Substitutions in a minibinder against a NADAR family protein

The target is a NADAR family protein with this sequence: MQNAKVIDFFDGEWKYLSNFYGGPIIYNCLKYGTVEAAFQAQKTLLKNVQFEFTLMTAPQAKRAGRKVLLRRDWNEVKDKIMEDLVRLKFQIPKYREVLLSTGDAELVEGNWWKDTYWGVCAGIGHNKLGKILMKIRSELRRS

The starting minibinder has this sequence: QENNFVFTDEQEELAFEIADLAVERLEEKGLADDDSSEDAFFAASKIVKAIGSVEAIKEFIKEYQ

The predicted pose of the binder on its target:
Amino acid sequence: MQNAKVIDFFDGEWKYLSNFYGGPIIYNCLKYGTVEAAFQAQKTLLKNVQFEFTLMTAPQAKRAGRKVLLRRDWNEVKDKIMEDLVRLKFQIPKYREVLLSTGDAELVEGNWWKDTYWGVCAGIGHNKLGKILMKIRSELRRS
Amino acid sequence: QENNFVFTDEQEELAFEIADLAVERLEEKGLADDDSSEDAFFAASKIVKAIGSVEAIKEFIKEYQ
């Protein structure tokens, strides 16, 4: 019965489930501070612009990512990119332990900034990040 | 109604501004760490949510520069 737990905001003891926390993330030969910075950088194929994101914190990257001219195939690749980046993060032992400690809880990325693709805002959203996290949790449990 | 709360664009930008100020103060005091920017943004977001009023938040920021 305790397995019906829901974690619906990635803050406090669960903050390392958020893309805003935890790193470094090395992706395609660049070292980012967080998944957020790495993800926003992938909106472009221009290496010099991607390099700028290696110098940013997650809040800076979120803000800067709004101004990036999107690569033509962004909507085709963004889910795979997010999953790959999150997988890299949770191979780091500190963050792996946090993810595994969630047991069988449903993981929901609650937010206040209208993200209904990756998370849930005001009860609405696809929660794709939460689904990725639960998928990776299962993978880690088997390894 | 916390489960139905949504930032306006102005409220979100103010959360970023408060967070930037907080990080600047932590750096000046030698208290910043790897999580400070993110912790500041999350804390600022809670403050903006609690106050709500864009006008009141702008007055608060002006007082603290």

Every structure and binding effect described here is a computed prediction, not a measurement.

1. Q: Is the D9E+K49F variant predicted to enhance binding to the target? A: No, it reduces predicted binding relative to the starting design, our first reference. In the binder's first helix, Asp9 only grazes the target's Lys114, and glutamate finds no steady partner. In the second helix, Lys49 rests against the target's Trp112, a contact phenylalanine does not keep. An aromatic ring near a tryptophan is no guarantee of stacking.

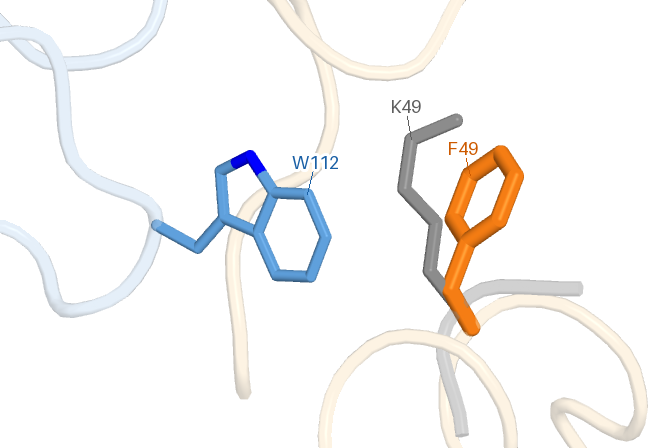
K49F beside the target's Trp112, with the old side chain in gray, the new one in orange and the target in blue. Each close-up shows one of several predicted models, with close polar atoms joined by dashes; a bond that most other predictions lack is treated as absent in the text.

2. Q: What does E38Q+D39P do to the modelled interaction? A: It loosens it greatly, and the variant cannot be placed reliably on the target. In the reference's second helix, Glu38 lies against the target's Phe20, Tyr21, Ala58 and Pro59 and hydrogen-bonds to the Ala58 backbone. Its neighbor Asp39 pairs with the target's Lys15 and hydrogen-bonds to Tyr21. Both charges disappear, and proline may also distort the helix.

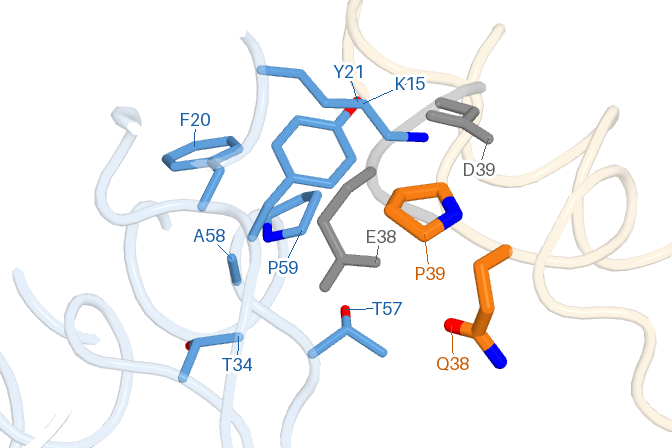
E38Q+D39P laid onto the reference pose, near the target's Lys15, Phe20, Tyr21, Ala58 and Pro59.

3. Q: Which direction does predicted affinity move with E38F+K46L? A: Sharply downward. Leucine preserves Lys46's contact with the target's Trp112. Phe38 still meets the target's Phe20 and Tyr21 but loses Ala58 and Pro59, while the binder's Phe41 lets go of Phe20 and Pro59. The bulky ring may be pushing this stretch of helix out of position.

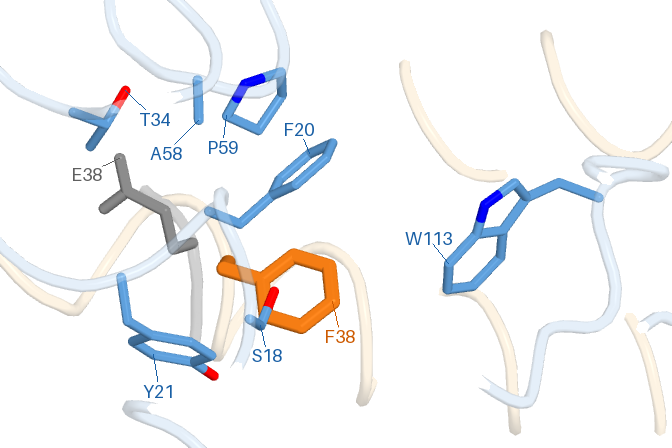
E38F among the target's Phe20, Tyr21, Ala58 and Pro59.

4. Q: Should I expect F7M+S45N to leave binding intact, or change it? A: Expect a change for the better. In the binder's opening loop, Met7 keeps Phe7's side-chain contact and backbone hydrogen bond with the target's Trp112, and adds a backbone hydrogen bond to Lys114. In the second helix, Asn45 touches both Trp112 and Trp113 of the target, where serine reached only Trp112. The binder's Glu12 and Phe41 also gain Trp113. A closer fit around the tryptophans is a plausible cause, though the credit belongs to the pair. This variant becomes the reference.

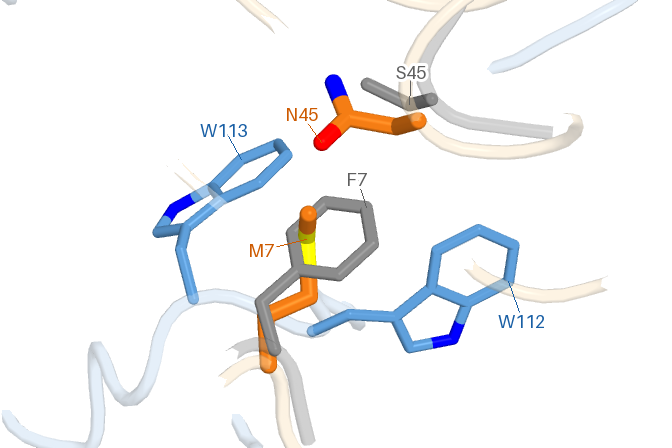
F7M+S45N beside the target's Trp112 and Trp113.

5. Q: Is predicted binding gained or reduced with F5V+S37F? A: Greatly reduced. The binder's loop residue Phe5 leans on the target's Trp112, which the smaller valine hardly reaches. In the second helix, Ser37 hydrogen-bonds to the target's Thr57. Phenylalanine touches Thr57 and Pro59 but has no hydroxyl to make that bond. Either loss could contribute.

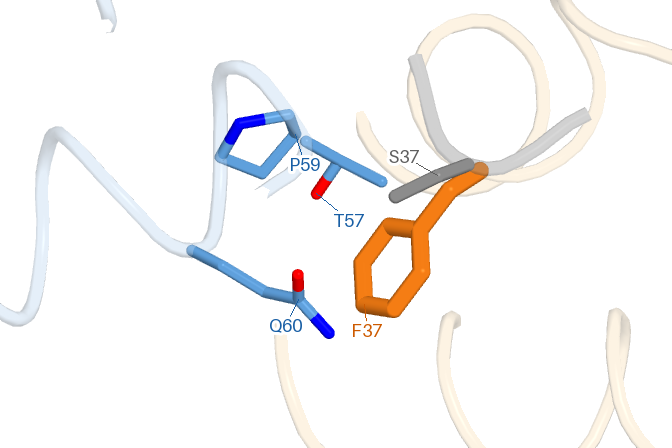
S37F near the target's Thr57, Pro59 and Gln60.

6. Q: Does the F16L+E38V variant enhance modelled binding? A: No, it is essentially unaltered, and the reference stays. In the first helix, Leu16 keeps Phe16's contacts with the target's Lys62 and Arg63 but loses Pro59. Val38 gives up the target's Ala58 and Pro59, retains Phe20 and Tyr21, and adds Lys15. So position 38 can do without a charge, at least in this pairing.

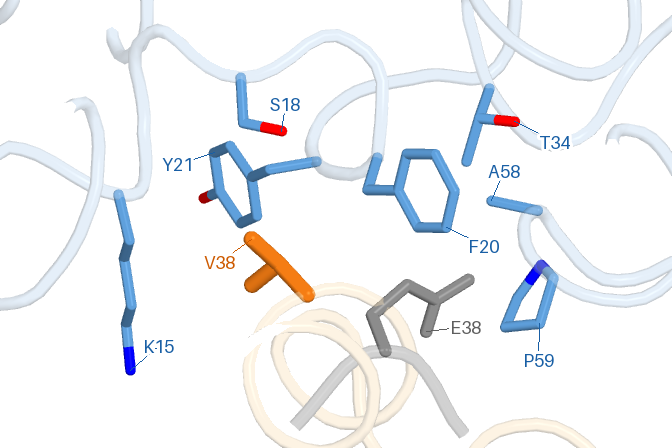
E38V among the target's Lys15, Phe20, Tyr21, Ala58 and Pro59.

7. Q: What is E13K+K46A predicted to do to the interaction? A: It loosens it. Glu13, in the binder's first helix, forms salt bridges with the target's Arg63 and Arg66. Lysine brings a like charge to those arginines and makes no lasting contact. Meanwhile Ala46 is too short to do more than brush the target's Trp112. Repulsion and lost packing are both plausible costs.

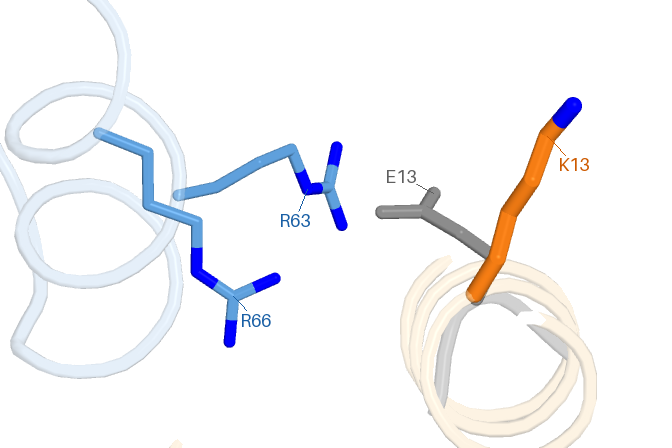
E13K near the target's Arg63 and Arg66.

8. Q: Which way does computed affinity move with D39H+K46R? A: Downward. His39 loses aspartate's salt bridge to the target's Lys15 and its hydrogen bonds to Tyr21. Arg46 keeps the contact with the target's Trp112 and adds a salt bridge to Asp11. That new pairing apparently cannot make up for what Asp39 supplied.

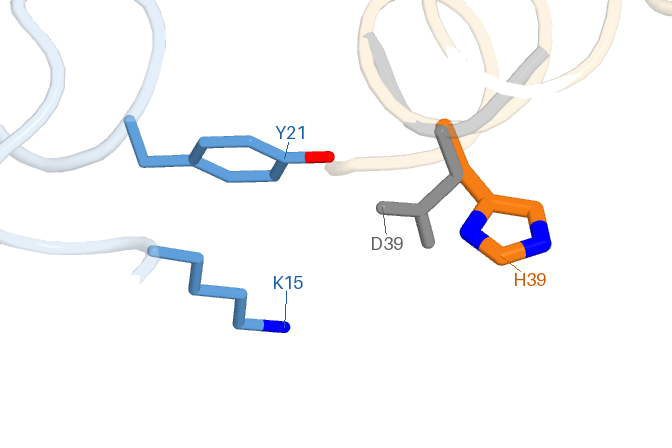
D39H beside the target's Lys15 and Tyr21.

9. Q: Should I expect E38R+F41L to preserve binding, or change it? A: Expect a change for the worse. Arg38 stays against the target's Phe20 and Tyr21 but loses Ala58 and Pro59. One helical turn along, the reference's Phe41 spans the target's Phe20, Pro59, Lys62 and Trp113, whereas leucine reaches only Phe20 and Pro59. A broad ring seems better suited to bridging these surfaces.

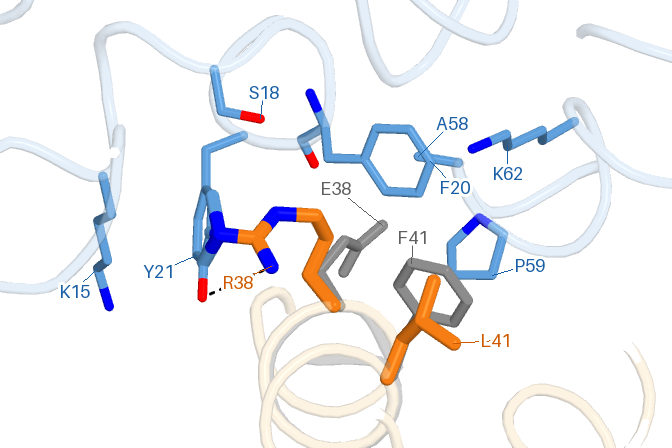
E38R+F41L near the target's Phe20, Tyr21, Ala58, Pro59 and Lys62.

10. Q: Is modelled binding gained or reduced with D39R+F42L? A: Reduced, by a wide margin. Arg39 puts a positive charge where aspartate paired with the target's Lys15, and the hydrogen bonds to Tyr21 vanish. Phe42, also in the binder's second helix, nestles among the target's Phe20, Tyr21 and Trp113, while leucine only skims Tyr21. Polar and aromatic contacts go together, so their costs cannot be separated.

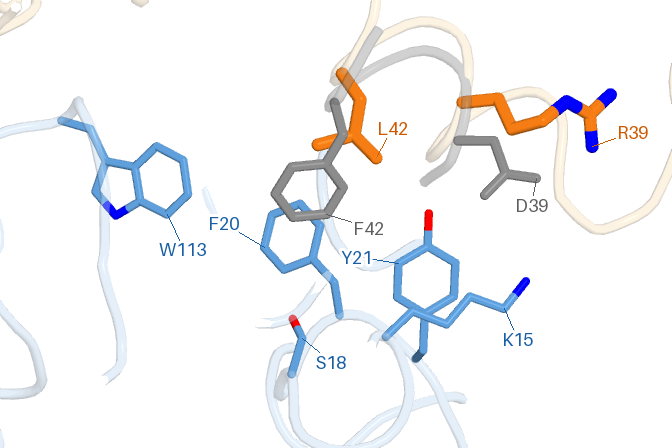
D39R+F42L near the target's Lys15, Phe20, Tyr21 and Trp113.

11. Q: Does the E12W+E38R variant enhance predicted binding? A: No, it reduces it severely. In the first helix, Trp12 touches the target's Lys62, Arg66 and Trp113 but forfeits Glu12's salt bridges to Arg66 and Lys114. Arg38 now hydrogen-bonds to the target's Phe20 backbone instead of Ala58's, and the binder's Phe41 loses Lys62 and Trp113. Removing acids while adding bulk and positive charge probably suits this basic surface poorly.

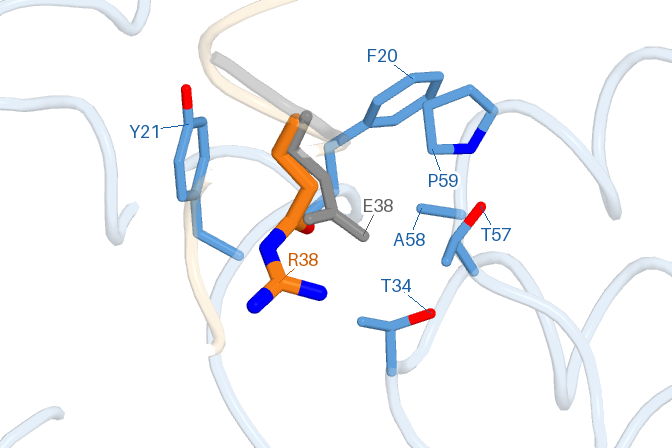
E38R among the target's Phe20, Tyr21, Ala58 and Pro59.

12. Q: What does D35L+E38I do to the computed interaction? A: It weakens it. Asp35, early in the second helix, pairs with the target's Lys15, hydrogen-bonds to Tyr16 and touches Tyr21. Leucine keeps only the Tyr21 contact. Ile38 holds just the target's Phe20 and Tyr21, and the binder's Ser37 parts from Thr57. Since the similar Val38 is tolerated, the lost acid at 35 is a reasonable suspect, though it is not isolated.

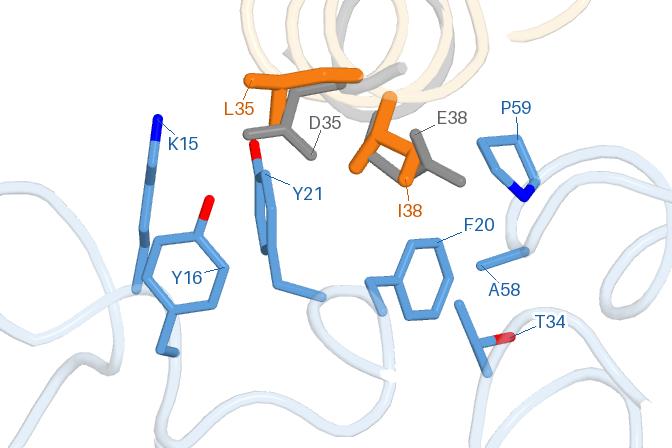
D35L+E38I near the target's Lys15, Tyr16, Phe20 and Tyr21.

13. Q: Which direction does predicted affinity move with E13Y+E38T? A: Nowhere much, so the reference stands. Tyr13 drops the salt bridges to the target's Arg63 and Arg66 and finds no stable replacement. Thr38 loses the target's Ala58 and Pro59 but stays against Phe20 and Tyr21, hydrogen-bonding to the Phe20 backbone. Glu13's bridges thus look dispensable here, hinting that variant 7 suffers more from the reversed charge or from Ala46.

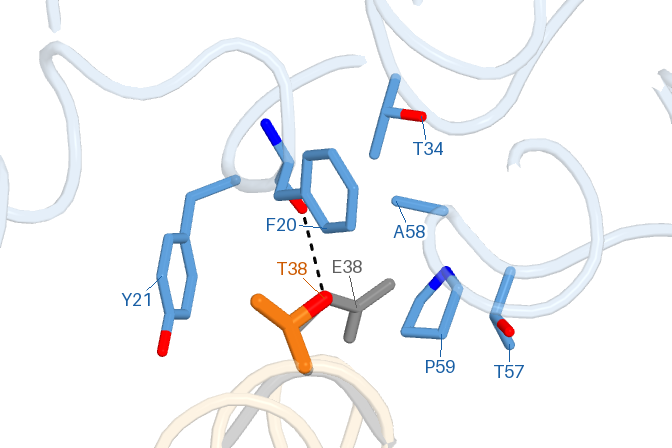
E38T among the target's Phe20, Tyr21, Ala58 and Pro59.

14. Q: Should I expect K49P to leave binding intact, or change it? A: Expect a large change for the worse. Pro49 loses lysine's contact with the target's Trp112, and the binder's Phe5 and Asn45 come away from that tryptophan too. Proline lacks the backbone NH that a helix relies on, so a local distortion could explain why the damage spreads.

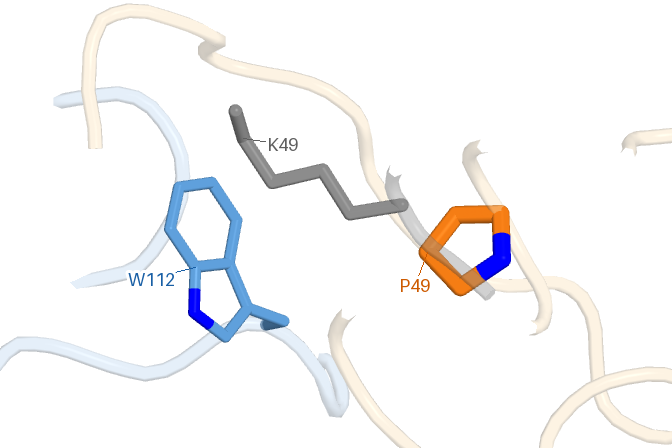
K49P beside the target's Trp112.

15. Q: Is predicted binding gained or reduced with F16M+F41I? A: Reduced. Met16 keeps the target's Arg63 but loses Pro59 and Lys62. Ile41, like leucine before it, holds the target's Phe20 and Pro59 without reaching Lys62 or Trp113, and the binder's Phe42 again loses Trp113. The repeat supports an aromatic ring at 41, though both tests include another substitution.

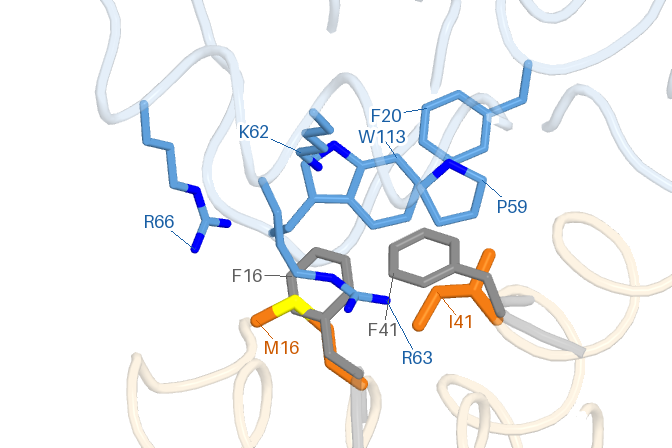
F16M+F41I near the target's Phe20, Pro59, Lys62, Arg63 and Trp113.

16. Q: Does the N3K+K49E variant enhance modelled binding? A: Yes, it does. In the opening loop, Lys3 trades asparagine's backbone hydrogen bond with the target's Ala122 for a salt bridge to Asp8, and the binder's Glu2 gains a backbone hydrogen bond to Trp112. Glu49 still lies against the target's Trp112, suggesting that a long, flexible side chain serves here with either charge. Met7's bond to the target's Lys114 is among the contacts lost, yet the pair comes out ahead and joins F7M+S45N in the new reference.

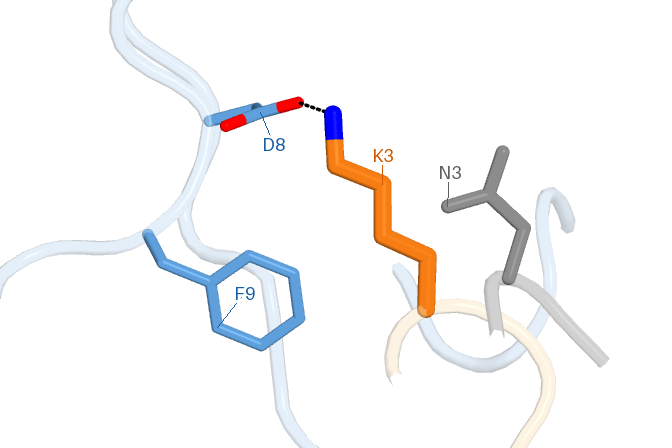
N3K near the target's Asp8 and Phe9.

17. Q: What is D35E predicted to do to the interaction? A: It tightens it. Glu35 keeps aspartate's salt bridge to the target's Lys15, hydrogen bond to Tyr16 and contact with Tyr21, and now also rests against Tyr16. The extra methylene seems to add packing without sacrificing polar partners. Farther off, the binder's Met7 regains its bond to the target's Lys114, and Glu12 moves from Lys62 back to Trp113 and Lys114. This single substitution is carried into the reference.

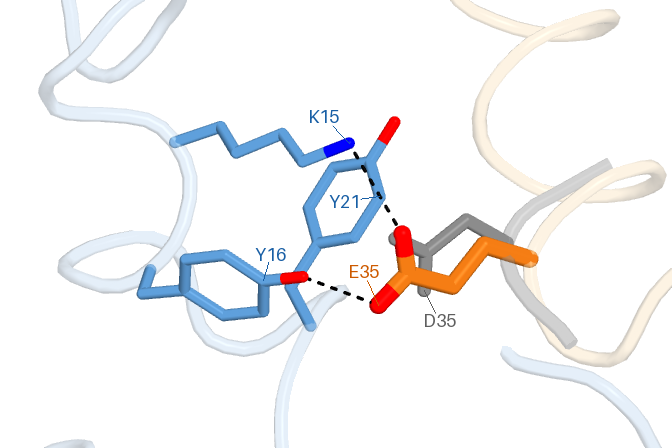
D35E beside the target's Lys15, Tyr16 and Tyr21.

18. Q: Which direction does computed affinity move with E38D? A: Downward. Asp38 keeps the charge and the contacts with the target's Phe20 and Tyr21, but loses Pro59 and Ala58, hydrogen bond included. The binder's Met7 and Glu12 also lose their bonds to the target's Lys114. Valine and threonine give up Ala58 and Pro59 with little net effect in their variants, so shortness alone is an incomplete explanation. A charge held beside aromatic rings without its hydrogen-bond partner may be the greater cost.

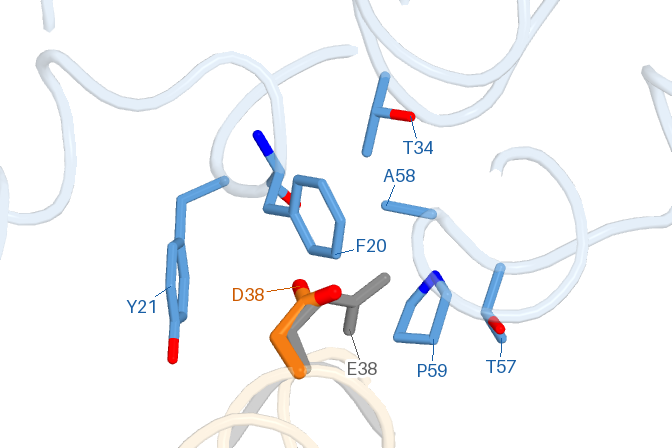
E38D among the target's Phe20, Tyr21, Ala58 and Pro59.

The best design overall is variant 17, which carries N3K+F7M+D35E+S45N+K49E. It has a confidently modelled interface and is predicted to bind far better than the starting design.

Its sequence is: QEKNFVMTDEQEELAFEIADLAVERLEEKGLADDESSEDAFFAANKIVEAIGSVEAIKEFIKEYQ

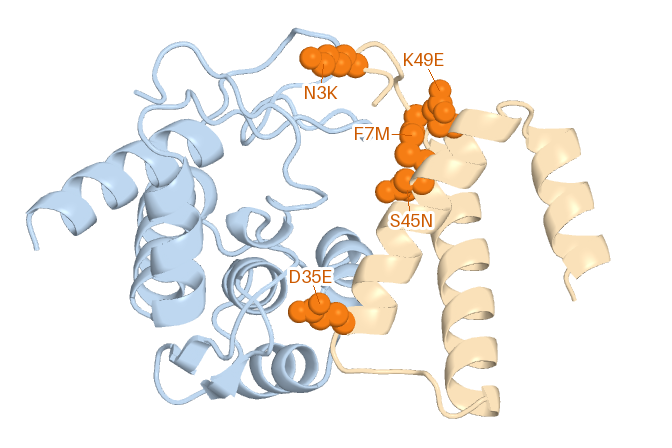
The final complex, with the target in pale blue, the binder in pale orange and the side chains that differ from the start as orange spheres.

What does this target want from a binder? The predictions favor acids facing its Lys15, Tyr16 and Tyr21: glutamate at binder position 35 and aspartate at 39. They also favor keeping Glu38 between the target's Phe20, Tyr21, Ala58 and Pro59. Valine and threonine are tolerated there in paired variants, while aspartate fares worse, as do the variants with glutamine, isoleucine, phenylalanine or arginine. Next door, Ser37 supplies a small hydroxyl group for the target's Thr57.

The modelled interface also rewards covering the target's aromatic residues. The binder's Phe41 and Phe42 bridge Phe20 and Trp113, while Phe5, Met7, Asn45, Lys46 and Glu49 surround Trp112. The binder's first helix offers Glu12, Glu13 and Asp20 to the basic patch around the target's Arg63 and Arg66, with Phe16 lying alongside, though positions 13 and 16 show some latitude. In the opening loop, Lys3 complements the target's Asp8.

The predictions argue against proline in the second helix, positive charge at binder positions 13, 38 or 39, bulky rings at 12, 37 or 38, and smaller replacements for Phe5, Phe41 or Phe42. Most of these lessons come from paired substitutions, and the ones isolated by single changes are to prefer glutamate over aspartate at both 35 and 38 and to keep proline out of 49.